# Side-chain swaps in a minibinder against a PTS system IIB component

A phenylalanine sits in a loop at one end of the binding site, just ahead of a helix bearing isoleucine, leucine and methionine side chains. The site belongs to the target, an L-Asc family PTS system IIB component from Clostridiaceae.

Target sequence: MSEKLKVLAVCGFGIGTSLMLKMNIETVLKNNSIEAEVENIDITSAVAMHCDMIFTSSEFYDELKDKVSVPLIRINNFLSNKEIEEKAMPIIKEILFD

Starting 93-residue minibinder: SLSDEEILRIRLEIGREVMLFYGFALKKGLFTKKAVREIAKSTLKQLRKYGFSKSMLEKIEDLKDEVVSKEKLDREIIKDFFYRMYDIIMYSN

Folding the sequences together gives this model.
């Protein structure tokens, strides 16, 4: 059984831009030795899925924040692994370590 | 059901998202079978959601299978894949 962190990457149509975000999240988490299952998905499907945390864009942040109870991380620049790391790691430490 | 204008708008948006990912793949040097599989999977999911034809879906599946069956992928194979995928999304039934 996997004890992997379950992560959703949500933006746009759930195609190109969310896949960019997914792949950059995977890189950041791997570089920080975090085992994770990352899935790029559209906003409608994301609300129904079980996960530990969600990354999204500014466009969808306000829509999601009232619909989900897990940590929701807003990323402004999907190409910035530094932004992804800076925003993700404090929250992941809380999930994993209380 | 969706109007012809809404269907055209969705085709344009899906095509745009595919070509945005092509730009990302070029920038990162992602000439990999994983990249091909992931963009095809994500695209097919949305095409099914909006009820696009089985013929279009089969063309994209067949294109993906053709490309991932190659021994090695390079920049030119990836370019051909994305242009053909865009054409299927925009111009097939």
């Amino acid at each position: 059984m996997s004890e992997k962190l379950k992560v959703l990457a949500v933006c746009g149509f759930g195609i190109g831009t969310s896949l960019m975000l997914k792949m950059n999240i995977e890189t950041v988490l791997k570089n920080n030795s975090i085992e994770a299952e990352v899935e790029n998905i559209d906003i409608t499907s994301a609300v129904a899925m079980h996960c530990d945390m969600i990354f999204t864009s500014s466009e969808f942040y306000d829509e999601l924040k009232d619909k989900v109870s897990v940590p929701l991380i807003r990323i402004n620049n999907f190409l910035s692994n530094k932004e992804i790391e800076e925003k993700a790691m404090p929250i992941i430490k809380e999930i994993l370590f209380d | 059901s969706l109007s012809d204008e809404e269907i055209l708008r969705i085709r344009l948006e899906i095509g745009r998202e595919v070509m945005l990912f092509y730009g990302f793949a070029l920038k990162k040097g992602l000439f990999t079978k994983k990249a091909v599989r992931e963009i095809a999977k994500s695209t097919l999911k949305q095409l099914r959601k909006y009820g696009f034809s089985k013929s279009m879906l089969e063309k994209i599946e067949d294109l993906k299978d053709e490309v991932v069956s190659k021994e090695k992928l390079d920049r030119e194979i990836i370019k051909d894949f994305f242009y053909r995928m865009y054409d299927i999304i925009m111009y097939s039934n």

The binder meets the target with its first two helices. Each step makes one or two swaps in the current lead, the best design so far. All structures and changes in binding are computed, and none has been checked by experiment. Residues belong to the binder unless identified as the target's.

## Step 1: I39M + T43W

The binder is changed by I39M + T43W, and predicted binding is severely impaired. In helix 2, I39 rests against target I15 and L19, while T43 only grazes target I15. The variant cannot be placed reliably, perhaps because the new side chains crowd this spot.

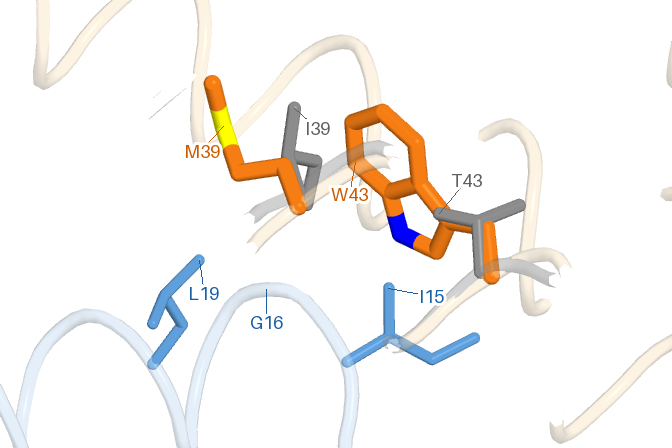
I39M + T43W laid onto the earlier pose near target I15, G16 and L19, with old side chains gray, new ones orange and target residues blue. These views use one predicted model apiece and draw its polar contacts as dashes; a bond that most other predictions lack is treated as absent in the text.

## Step 2: E17F + K49R

Once E17F + K49R is in the sequence, expected affinity is far lower. E17, in helix 1, hydrogen-bonds to target T17 and the backbone of target G16 and T17. K49, in helix 2, forms a salt bridge with target D42. No dependable complex emerges. Arginine keeps the charge, whereas phenylalanine cannot make those hydrogen bonds, so E17F is the likelier cause.

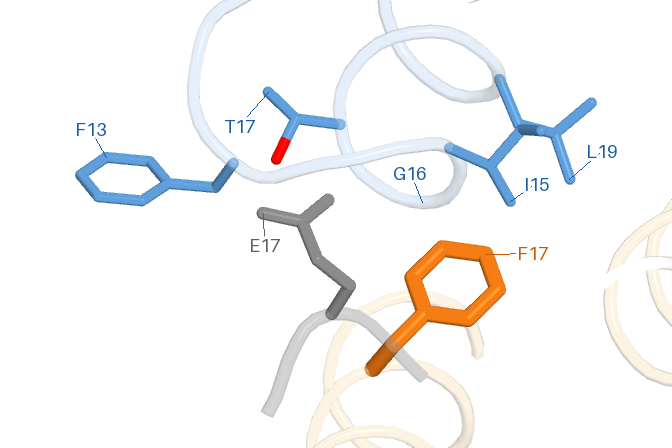
E17F beside target F13, I15, G16 and T17.

## Step 3: E17R + Q46Y

Against this target, E17R + Q46Y is predicted to be highly unfavorable. The binder's position becomes uncertain. Arginine is a poor substitute for a hydrogen-bond acceptor at 17, though tyrosine may also disturb the contact of Q46, in helix 2, with target I15.

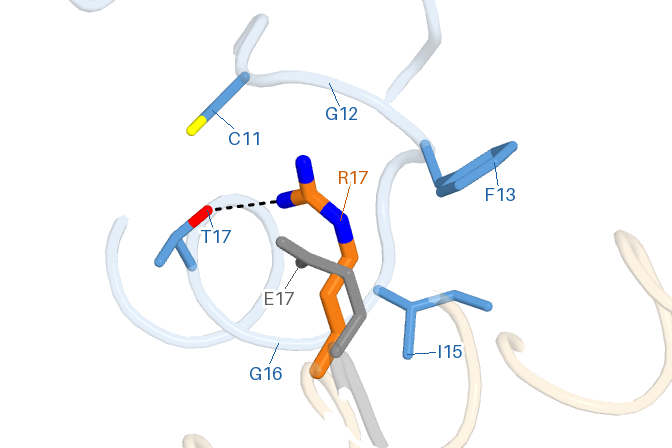
E17R beside target F13, I15, G16 and T17.

## Step 4: K34R

By the model's reckoning, the K34R variant is a stronger binder, and it becomes the current lead. This helix 2 position keeps its salt bridge with target E26, though arginine also approaches the like charge of target K22. Its broader charged group may pair better with the glutamate, but the contacts alone do not explain the gain.

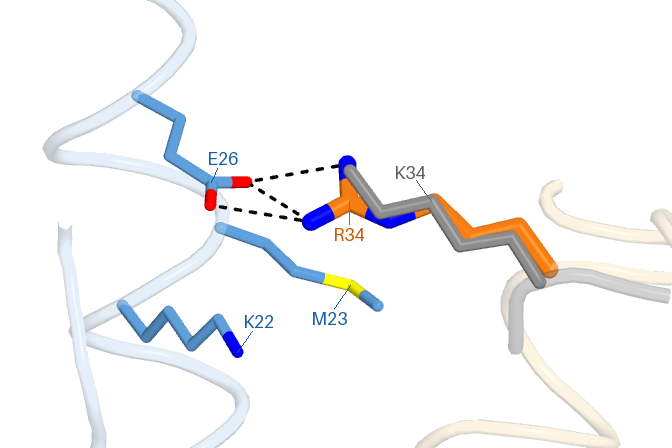
K34R with target K22, M23 and E26.

## Step 5: L20Y + S42L

The L20Y + S42L variant brings no predicted gain or loss and is set aside. In helix 1, Y20 settles against target M20, which leucine only brushes. In helix 2, L42 adds contact with target L19 but gives up serine's hydrogen bond to target N40. These effects may cancel.

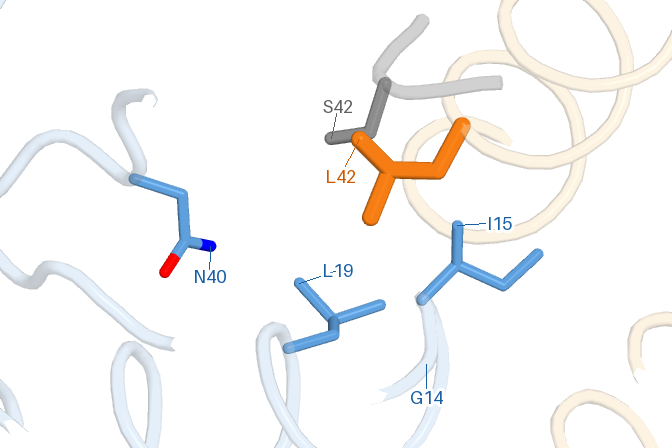
S42L with target I15, L19 and N40.

## Step 6: F21L + E38R

Changing the binder by F21L + E38R greatly impairs modelled binding. F21, in helix 1, and E38, in helix 2, both cover target L19 and M23, and E38 pairs with target K22. The variant has no trustworthy placement, which could reflect lost ring packing, charge repulsion or both.

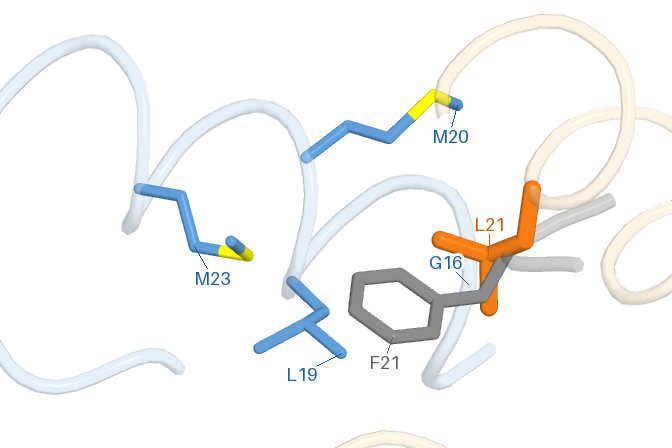
F21L with target L19, M20 and M23.

## Step 7: E17Q

With E17Q in the sequence, computed affinity is about unchanged, and E17 stays. Glutamine preserves the hydrogen bonds to target G16 and T17. Its packing shifts toward target G14 and G16, while binder E13 and I14 lose touch with target F13. Hydrogen bonding therefore seems to matter more here than negative charge.

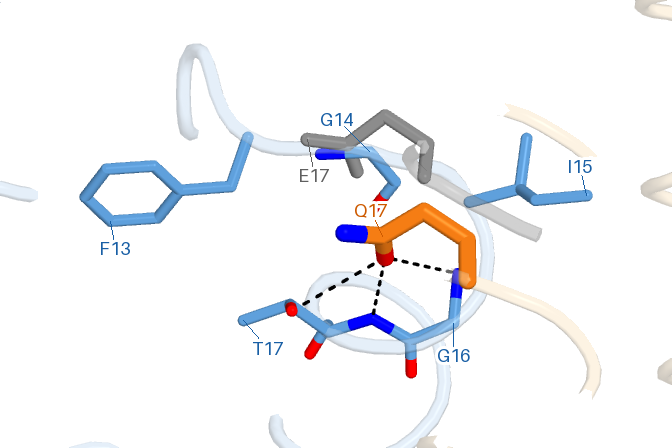
E17Q among target G14, I15, G16 and T17.

## Step 8: F24Y + K45Y

F24Y + K45Y is favorable for predicted binding, and both swaps enter the current lead. In helix 1, Y24 keeps the ring's contacts with target M20, M23, N24 and L79 and adds a hydrogen bond to that asparagine. In helix 2, K45 only skims target I41, whereas Y45 hydrogen-bonds to target S45. Q46 also gains a bond to the backbone of target F13. Either swap could account for the improvement.

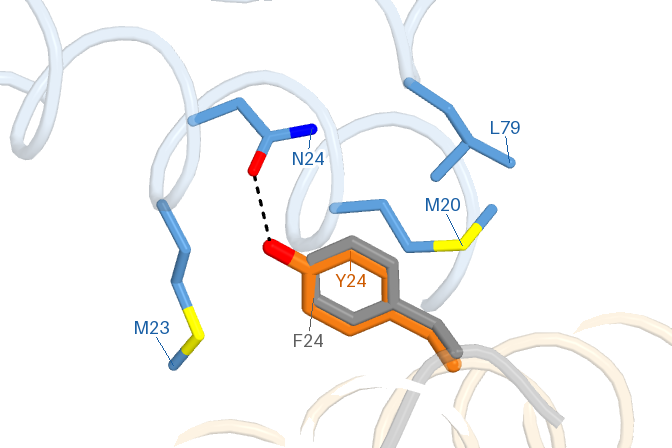
F24Y with target M20, M23, N24 and L79.

## Step 9: F21Y + Y45L

The model rates the F21Y + Y45L variant a weaker binder than the current lead. Y21 still touches target L19 and M20 but exchanges target M23 for G16, while R34 picks up contact with that methionine. L45 loses the hydrogen bond to target S45 and finds no lasting partner. That loss, or a hydroxyl in a nonpolar patch, may be responsible.

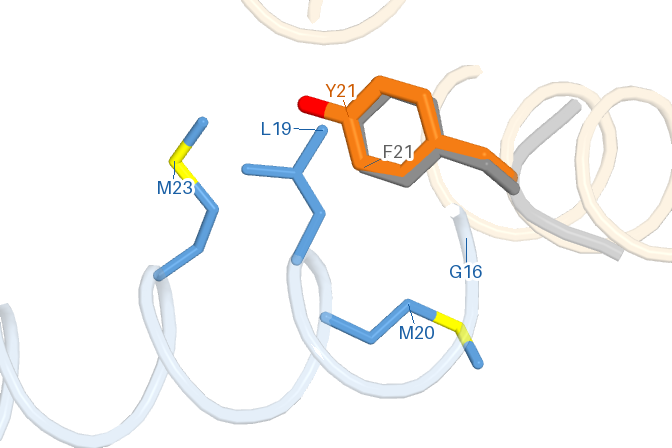
F21Y with target G16, L19, M20 and M23.

## Step 10: F21L

The F21L variant is dropped, as it is predicted to bind far worse. This swap alone leaves no reliable complex, so step 6 says little about E38R. Leucine is hydrophobic but apparently cannot span target L19, M20 and M23 as the broad ring does.

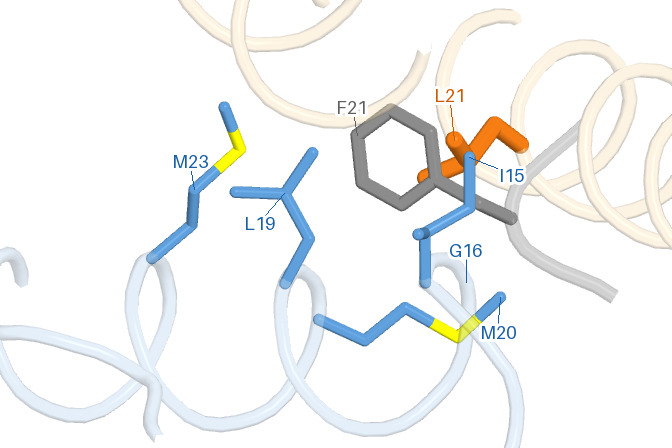
F21L with target I15, L19, M20 and M23.

## Step 11: Q46K + K49N

The binder is changed by Q46K + K49N, with no net effect on computed binding. K46 keeps contact with target I15 but not target F13, and N49 loses lysine's links to target D42 and T44. Helix 1 also sheds some packing. The contacts do not explain why these losses cost so little, and neither swap is kept.

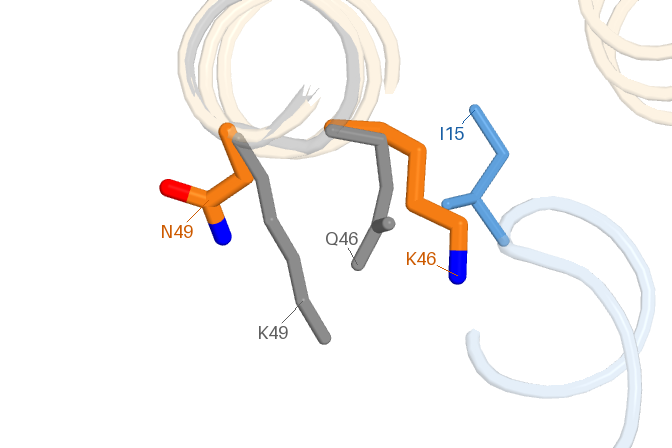
Q46K + K49N near target I15, with the old binder laid onto the new pose.

## Step 12: Y45R + Y50V

Once Y45R + Y50V is in place, predicted affinity is higher, and this variant becomes the current lead. R45 trades the bond to target S45 for bonds to the backbone of target G14 and N40, and lies against target I41. K49 now bonds to target S45. In the same helix, V50 gives up tyrosine's packing against target F13, and Q46 loses its backbone bond there. Arginine's reach and hydrogen-bond donors plausibly outweigh these losses, although neither swap is tested alone.

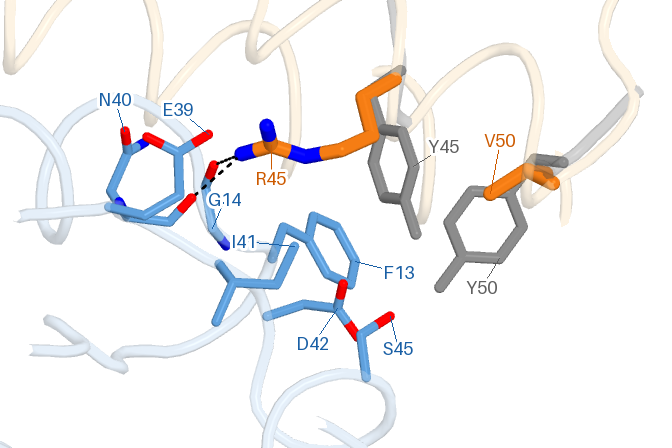
Y45R + Y50V with target F13, G14, N40, I41 and S45.

## Step 13: I10V + F21K

I10V + F21K is modelled as strongly unfavorable, with no credible bound arrangement. I10, in helix 1, has only a glancing contact with target F13, while F21 lies against target G16, L19, M20 and M23. Putting a charge on that nonpolar surface is the more probable cause.

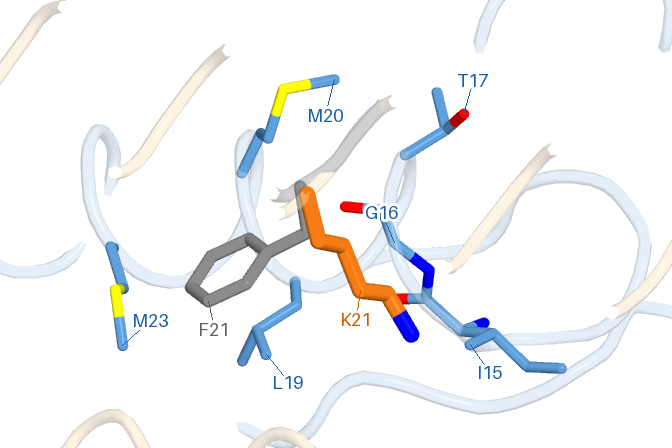
F21K laid onto the earlier pose near target G16, L19, M20 and M23.

## Step 14: V67A + S69K

By the model's estimate, the V67A + S69K variant binds about as well as the current lead, which stands. Both positions lie in helix 3 and make no sustained contact with the target before or after.

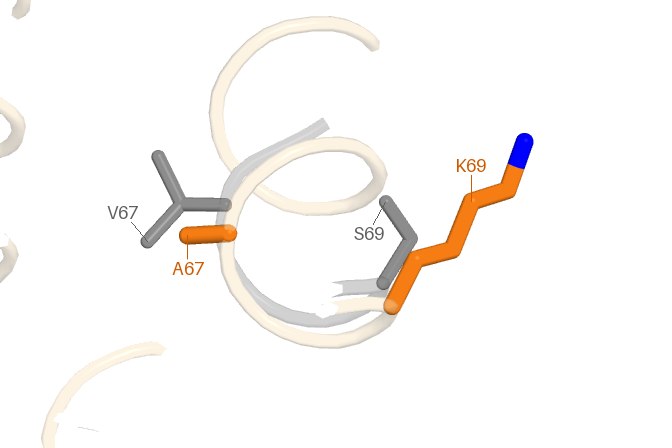
V67A + S69K, with no target residue near enough to draw.

## Step 15: E13I + E38K

The E13I + E38K variant is discarded, with much weaker expected binding. E13 touches target F13 and E38 pairs with target K22 in the current lead, but the variant cannot be positioned with confidence. Turning that salt bridge into a repulsion is a plausible cause, though E13I may contribute.

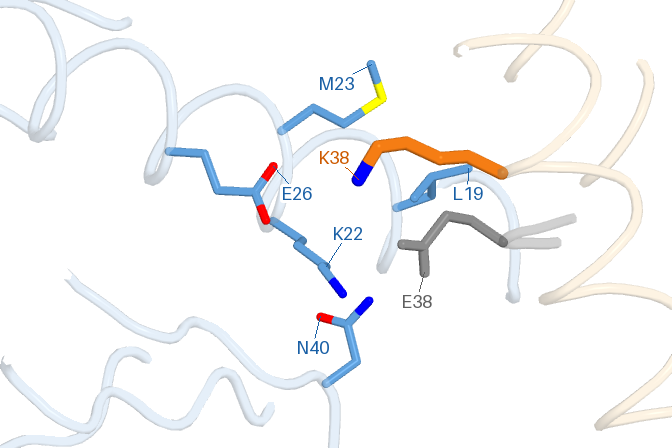
E38K with target L19, K22 and M23.

## Step 16: E13K + K27W

Changing the binder by E13K + K27W has no net effect on predicted binding, and neither helix 1 swap is retained. K13 leans on target F13 as glutamate does, and W27 makes fuller contact with target L79 than lysine. The apparent tolerance at 13 points toward E38K as the problem in step 15.

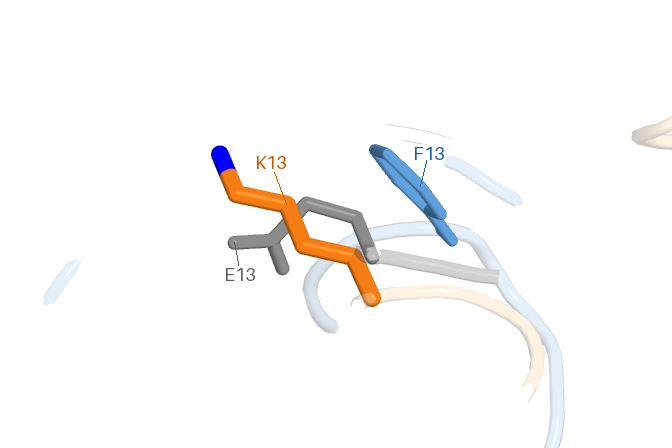
E13K beside target F13.

## The resulting design: F24Y + K34R + K45R + Y50V

The best design comes from step 12. It is predicted to bind far better than the start, with a confidently modelled interface.

Final sequence: SLSDEEILRIRLEIGREVMLFYGYALKKGLFTKRAVREIAKSTLRQLRKVGFSKSMLEKIEDLKDEVVSKEKLDREIIKDFFYRMYDIIMYSN

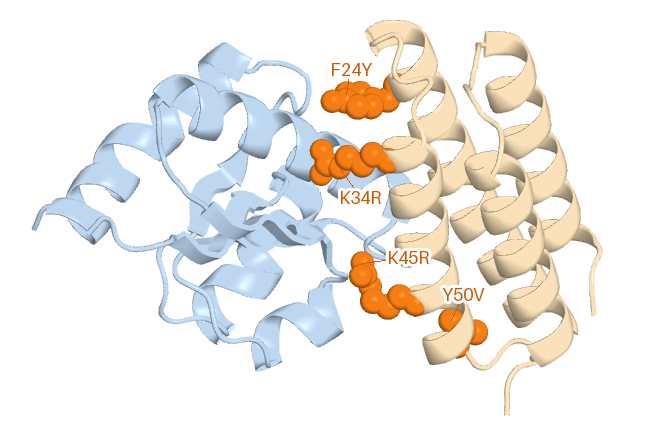
The whole final complex, with the target pale blue, the binder pale orange and side chains that differ from the start as orange spheres.

## What this target wants from a binder

In helix 1, the predictions favor phenylalanine at 21 over target L19, M20 and M23, and glutamate or glutamine at 17 to hydrogen-bond with target G16 and T17. In helix 2, they favor arginine at 34, opposite target E26. Paired swaps also support tyrosine at 24, which combines packing with a hydrogen bond, and arginine at 45, which reaches the target's backbone. Similarly indirect evidence favors keeping E38 beside target K22, and I39 and T43 near target I15.

The clearest swap to avoid is F21L. Variants with lysine or tyrosine at 21, phenylalanine or arginine at 17, or a positive charge at 38 are also predicted to bind worse, though each carries a second swap. Added packing at 20 or 27 brings no computed benefit in the pairs tried.